# Editing a minibinder against an archaeal prefoldin subunit

Target, prefoldin subunit alpha from a Nanoarchaeota archaeon (possibly a single domain): MEEQELMLKLGMYEQQIRQLQQQFQAVDEGITELTSIDFGLDEIKGSTGKEILVQIGRGIFVKAEIRSEDLIVNIGNKNLVKKDVPETKRILREQIVKLESVKKELAEKMDEIQEEAKNMILAAQKE

Starting binder, 81 residues: SEIEEAEELVELLRELIETLERRIERRGGGDGASAQQPRLILAYLRIQFRLAQQLVDIQRRQRRRDFERLRENLRWRIRPA

This is the structural model for those sequences.
Amino acid sequence: MEEQELMLKLGMYEQQIRQLQQQFQAVDEGITELTSIDFGLDEIKGSTGKEILVQIGRGIFVKAEIRSEDLIVNIGNKNLVKKDVPETKRILREQIVKLESVKKELAEKMDEIQEEAKNMILAAQKE
Amino acid sequence: SEIEEAEELVELLRELIETLERRIERRGGGDGASAQQPRLILAYLRIQFRLAQQLVDIQRRQRRRDFERLRENLRWRIRPA
């Protein structure tokens, strides 16, 4: 009776860890994407007049010429504003910091579940 | 290194889980009281196995992403028409 309740709880912990791991992976993928964009923006400095390939669809590119180093940035709800590269990189880095904090919270939750599972097993073994 | 330690832990846990599964199967799931403690330990080991795999996955992803960052910077070069 008590052991059966313990097995159910450990099963619930495994499922919670699985869900937390999926969230962790999604956040980590977001950080990678933002970091890639942050590094890529370095290529905009000094680029006025350069011809580039711009992706307009999957595997489809058009030739374009960079006319300005200023960026057009969606700041939410499709609100497009002009920002320079340094300000845009600052925004990206702020988002990365927030996502790193979310990753830390997810890892802490997984550690708490692991500790509780350990304590439950140790308590059960004392008999 | 940390990744090698995590990989060793994953392998150890896999072996313990397999051994315990075989032990439970040999008993045929017989006496519920005698089989419940090994199954409880098995449930706990599965939790530990998932956490160990996460450590390996995190470290491999970080190594892969460092390579991707370098490659992405190099690929933004503009090509002449």

The binder's second helix initially lay along the target's terminal helices. It covered a hydrophobic stretch around target L10, I17 and I121, flanked by polar E14 and Q114, while the binder's tail loop reached target K50, E51 and I52. All structures and binding effects here were computed, and none was measured. Every edit refers to a binder residue.

## Variant 1: I47->T, R50->S, L51->F, R61->L

All four positions lay in helix 2. I47 touched target L10 and E14, R50 formed a salt bridge with target E14, L51 rested against target I17, M110 and Q114, and R61 met target Q25. The prediction was a worse binder, and the starting sequence remained the working design.

No reliable pose emerged. Losing a charge pair while reshaping the neighboring hydrophobic surface may have been responsible, but the edits could not be separated.

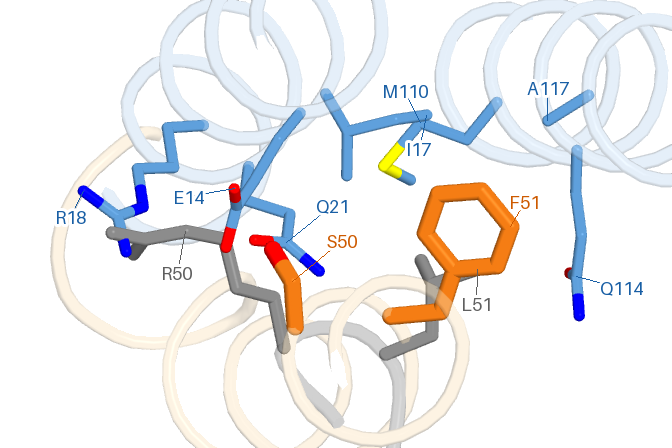
Binder edits L51->F and R50->S near target E14, I17 and Q114, with old side chains gray, new ones orange and target residues blue. These views use one predicted model apiece and draw its polar contacts as dashes; the description keeps to bonds found in a majority of the models.

## Variant 2: Q37->N

Q37, early in helix 2, only grazed target E3 and Q125. The variant was predicted to bind the target about the same, and it was not kept.

The shorter amide hydrogen-bonded to target E3. An exposed bond at the rim probably gains little over bonding to water.

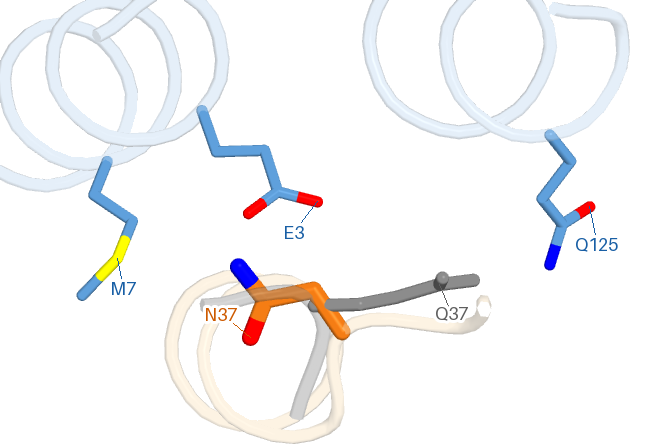
Q37->N beside target E3, M7 and Q125.

## Variant 3: I47->F, I78->W, R79->Q

I47 sat against target L10 and E14. In the tail, I78 touched target K50, E51 and I52, and R79 skimmed target E51. With these edits, predicted binding improved, and this became the working design.

The pose shifted. F47 now spanned target L10, Y13, E14 and A117, whereas W78 found no lasting partner and Q79 just brushed target L53. Binder R39 gained a salt bridge with target E3, and binder A43 moved from target L10 to M7. An aromatic ring filling the space between the target's helices was a plausible cause, though it was not tested alone.

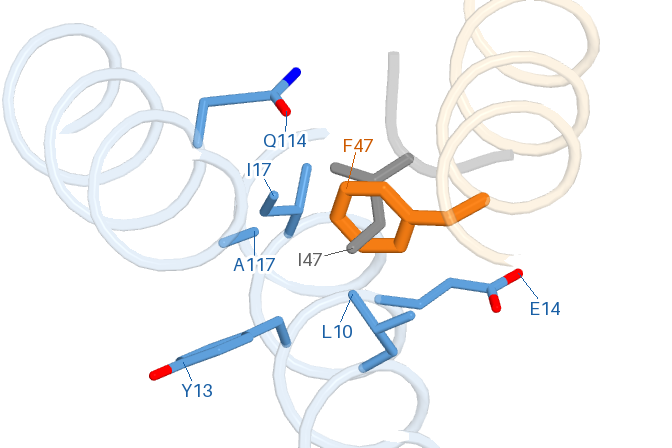
I47->F among target L10, Y13, E14 and A117.

## Variant 4: Q48->L

Q48, in helix 2, hydrogen-bonded to target Q114. Relative to the working design, predicted binding deteriorated, and the edit was dropped.

L48 made no persistent contact, and binder I58 lost touch with target Q25. Leucine cannot hydrogen-bond through its side chain, so the pairing of two amides had likely been useful.

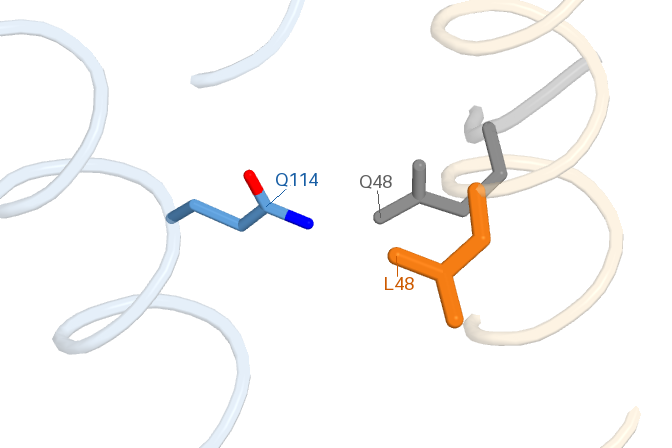
Q48->L opposite target Q114.

## Variant 5: L51->K

L51, midway along helix 2, leaned on target I17. Applied to this binder, the edit was predicted to be highly detrimental, and it was discarded.

The binder no longer had a dependable placement. Burying a charged amine against isoleucine would be costly, which suggested that the position needed a nonpolar side chain.

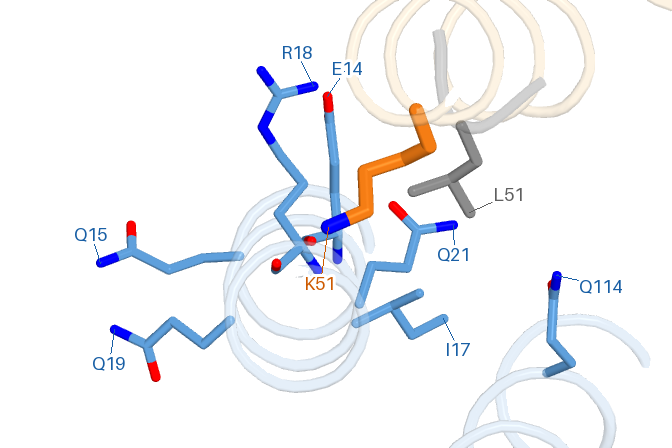
L51->K, laid onto the earlier design's pose, near target E14, I17, R18 and Q21.

## Variant 6: Q37->L, A43->W, Q62->T

Along helix 2, Q37 hydrogen-bonded to the backbone of target Q125, A43 touched target M7, and Q62 lightly met target Q25, D28 and T32. Next to the working design, the variant was predicted to bind far worse, so it was set aside.

Its pose was uncertain. The rigid tryptophan ring may have crowded the interface, and L37 could not supply the side-chain hydrogen bond, but neither effect was isolated.

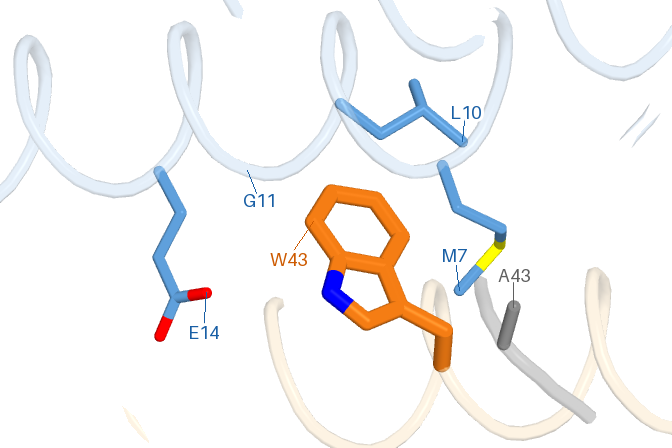
A43->W facing target M7, L10, G11 and E14.

## Variant 7: D66->L

D66, late in helix 2, made only glancing contact with target T32. The model gave a better binder, and the edit was carried forward.

L66 was just as marginal there. Elsewhere, binder L51 gained a backbone hydrogen bond with target Q21, binder I58 reached target Q22, and binder Q54 stopped resting on target Q21. The local contacts did not explain the gain. Leucine favors helices more than aspartate does, so the effect may have been indirect.

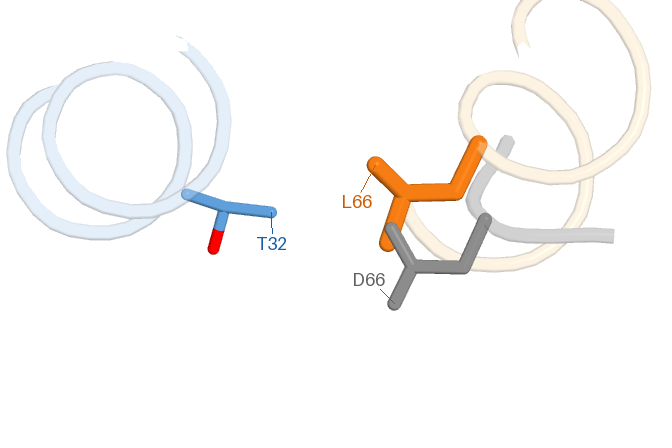
D66->L near target T32.

## Variant 8: W76->Y, P80->F

Both positions lay in the tail, where W76 brushed target L53 and F61 and P80 had no regular partner. This variant was expected to bind about as well as the working design, which stayed in place.

Y76 settled against target F61, while F80 remained unengaged. The added aromatic contact may have been too peripheral to matter.

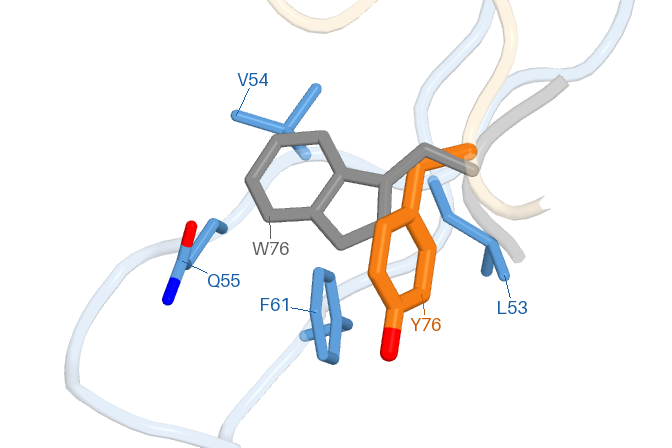
W76->Y beside target L53, V54, Q55 and F61.

## Variant 9: L51->P

L51 now touched target E14 and I17 and had its backbone hydrogen bond with target Q21. With proline there, predicted binding weakened sharply, and leucine stayed.

No convincing complex formed. Proline lacks the backbone NH that a helix needs, and it probably distorted helix 2 in the middle of the interface.

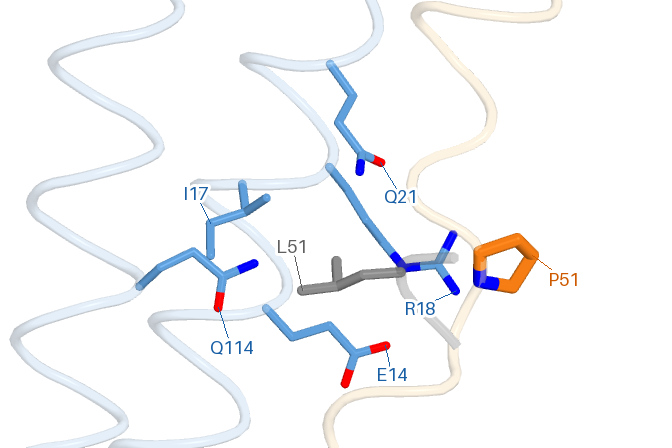
L51->P, laid onto the earlier design's pose, near target E14, I17 and Q21.

## Variant 10: Q37->D, L51->Y, I58->L, R65->Q

These edits ran along helix 2. Q37 bonded to the backbone of target Q125, L51 lay on target E14 and I17, I58 covered target Q21, Q22 and Q25, and R65 formed a salt bridge with target E29. Computed binding deteriorated greatly relative to the working design, and nothing was retained.

The model could not place the binder with certainty. As in variant 1, an aromatic ring at 51 accompanied the loss, hinting at limited room. Removing the salt bridge could also have contributed.

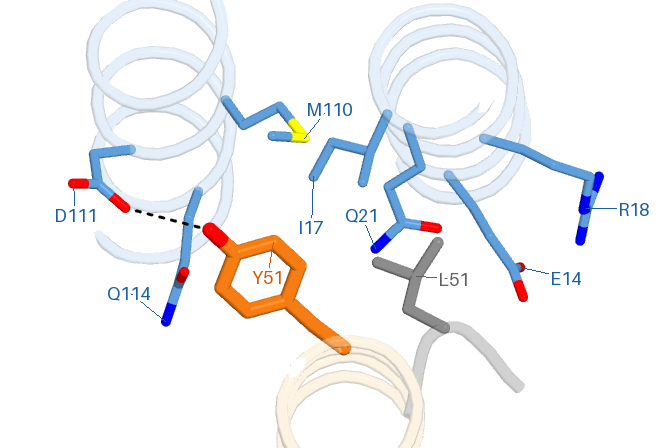
L51->Y among target E14, I17, Q21 and Q114.

## Variant 11: Y44->W, Q54->E, W76->T

In helix 2, Y44 lay across target A117, K118 and I121, and Q54 hydrogen-bonded to target R18 and Q21. In the tail, W76 skimmed target L53 and F61. The set was predicted to be very harmful to binding and was dropped.

No trustworthy pose remained. Tryptophan may have fitted poorly in the tyrosine's place, and E54 would have put an acid near target E14, albeit also beside target R18. The cause stayed unresolved.

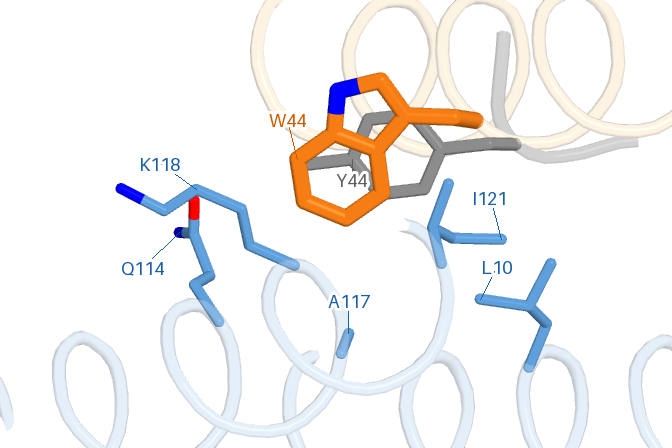
Y44->W against target A117, K118 and I121.

## Variant 12: Q36->W, F47->H, R50->Q, L66->Y

At opposite ends of helix 2, Q36 grazed target E3 and L66 grazed target T32. Between them, F47 contacted target L10, Y13, E14 and A117, and R50 paired with target E14. The variant was modelled as binding far worse than the working design and was not adopted.

The binder's position was left undefined. Histidine made the ring at 47 smaller and more polar, while glutamine removed the charge at 50. Either could have undermined the center of the interface.

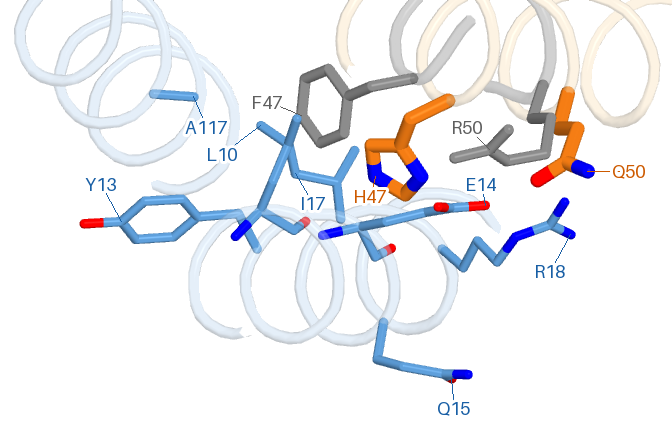
F47->H and R50->Q, laid onto the earlier design's pose, near target L10, Y13 and E14.

## Variant 13: Q36->R, L51->V, I58->E, W76->Y

Q36 had slight contact with target E3, and L51 sat on target E14 and I17. I58 covered target Q21, Q22 and Q25, and W76 brushed target L53 and F61. The result was a better predicted binder, which became the working design.

R36 formed a salt bridge with target E127 and hydrogen bonds to the backbones of target M1 and A124. V51 kept target I17 and the backbone bond with target Q21, E58 retained only target Q25, and Y76 met target F61. Arginine's reach to both target termini seemed the likeliest benefit, though all four edits shared the result.

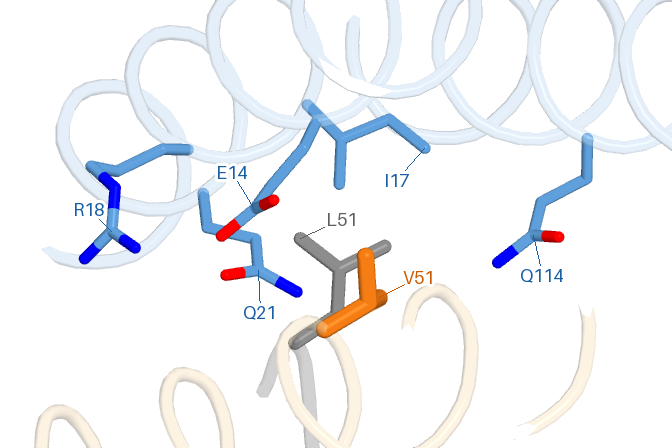
L51->V beside target E14, I17 and Q21.

## Variant 14: R50->A, L55->A

R50 held the salt bridge with target E14, while L55, farther along helix 2, was only just in reach of target Q21. The prediction was that this variant bound far worse, and it was discarded.

A50 still touched target E14 but could not pair with its charge, and A55 still grazed target Q21. The lost salt bridge was the clearest explanation, although L55 may also have supported the binder's own fold.

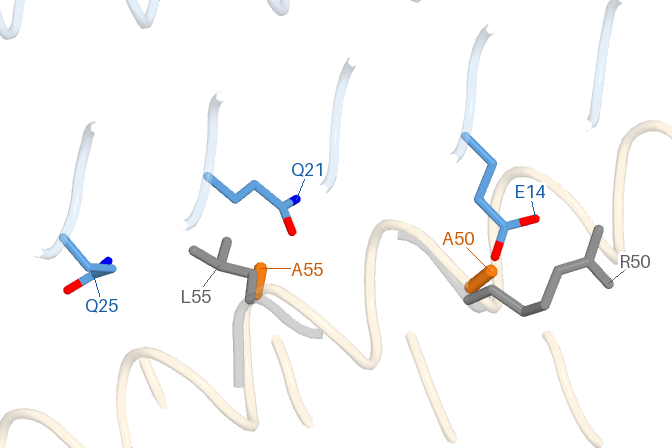
R50->A and L55->A opposite target E14, Q21 and Q25.

## Variant 15: Y44->M, V51->A

Y44 covered target A117, K118 and I121, and V51 rested on target I17. With both edits, computed binding weakened greatly, and the working design stood.

The pose was unreliable. Exchanging a flat ring for a flexible chain and trimming valine to a methyl group probably left too little hydrophobic contact, though the share of each was unknown.

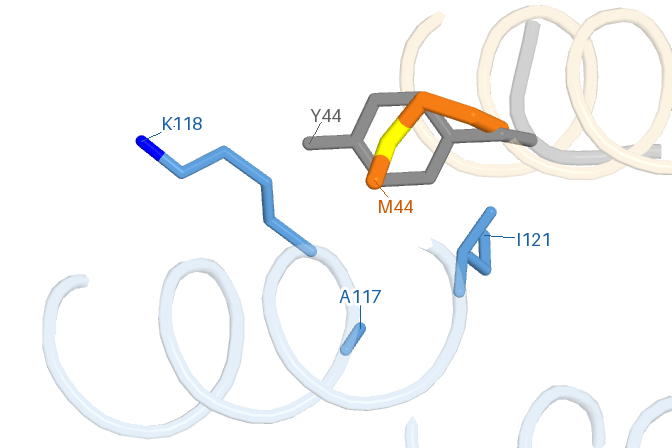
Y44->M facing target A117, K118 and I121.

## Variant 16: A43->M

A43, in helix 2, touched only target M7. Relative to the working design, predicted binding improved, and the edit was kept.

M43 extended across target E3, L6, M7 and L10. Binder R36 gained a salt bridge with target E3, while binder L40 lost target L6 and binder F47 lost target I17. Methionine likely filled a hydrophobic space that alanine had left open, bending in a way the tryptophan of variant 6 could not.

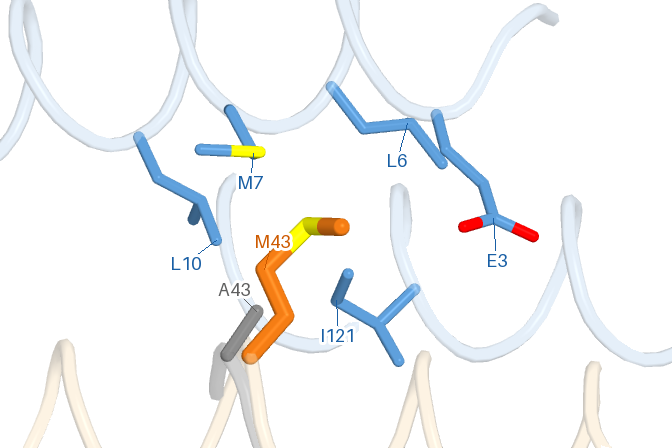
A43->M among target E3, L6, M7 and L10.

## Variant 17: P80->F

P80, near the tip of the tail, had no consistent target contact. The edit was predicted to be neutral for binding and was not carried forward.

F80 reached target I52 and L53, but binder Y76 lost target G59 and binder W78 lost target K63. The tail apparently traded one set of contacts for another.

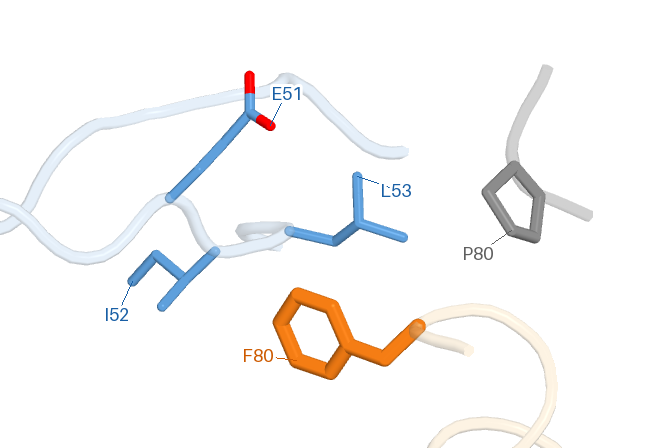
P80->F near target E51, I52 and L53, with the old binder laid onto the new pose.

## Variant 18: Q54->S, Q59->M

In helix 2, Q54 hydrogen-bonded to target E14 and leaned on target R18, while Q59 skimmed target Q25. Next to the working design, this variant was predicted to bind better, and both edits were kept.

S54 stayed against target R18 and hydrogen-bonded to target Q21, and binder V51 gained contact with target E14. M59 remained marginal. A smaller polar residue may have let the helices sit closer, but serine was not tested alone.

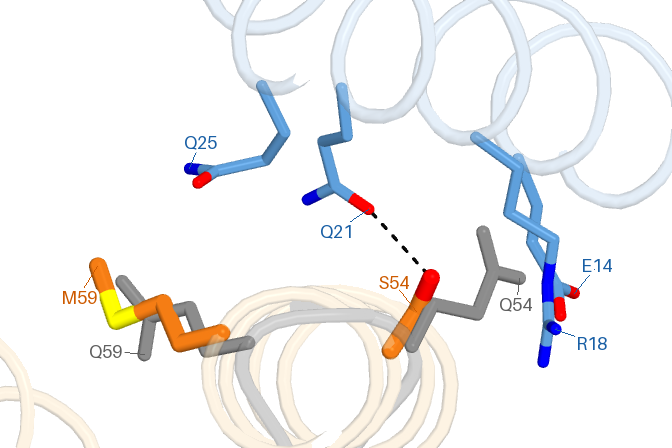
Q54->S and Q59->M near target E14, R18, Q21 and Q25.

## The final design and the target's preferences

Variant 18 was the best design overall, with a confidently modelled interface and far better predicted binding than the start.

Final binder: SEIEEAEELVELLRELIETLERRIERRGGGDGASARQPRLILMYLRFQFRVAQSLVDEMRRQRRRLFERLRENLRYRWQPA

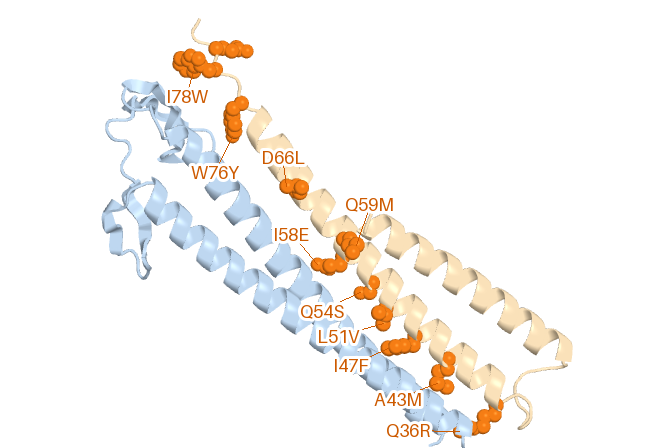
The whole final complex, with the target pale blue, the binder pale orange and side chains that differ from the start as orange spheres.

The predictions favored an unbroken helix with a fitted hydrophobic center. That meant flexible methionine at binder position 43 over target L6, M7 and L10, tyrosine at 44 against target A117, K118 and I121, and phenylalanine at 47 by target L10 and Y13. Position 51 suited a branched aliphatic residue, leucine or valine, against target I17.

Around this center, the predictions favored matched polar partners: binder R50 with target E14, binder Q48 with target Q114, and binder S54 with target Q21. At the ends, binder R36, R39 and R65 paired with target E127, E3 and E29, respectively. Leucine was preferred to aspartate at binder position 66, for unclear reasons. Only the preferences for M43, Q48 and L66, and against lysine or proline at 51, rested on single edits.

The predictions argued most clearly against lysine or proline at binder position 51 and leucine at 48. More tentatively, they disfavored aromatics or alanine at 51, tryptophan at 43, replacing Y44, polar residues at 47 and removing the charge at 50. Extra aromatic contacts in the tail brought no predicted gain by themselves.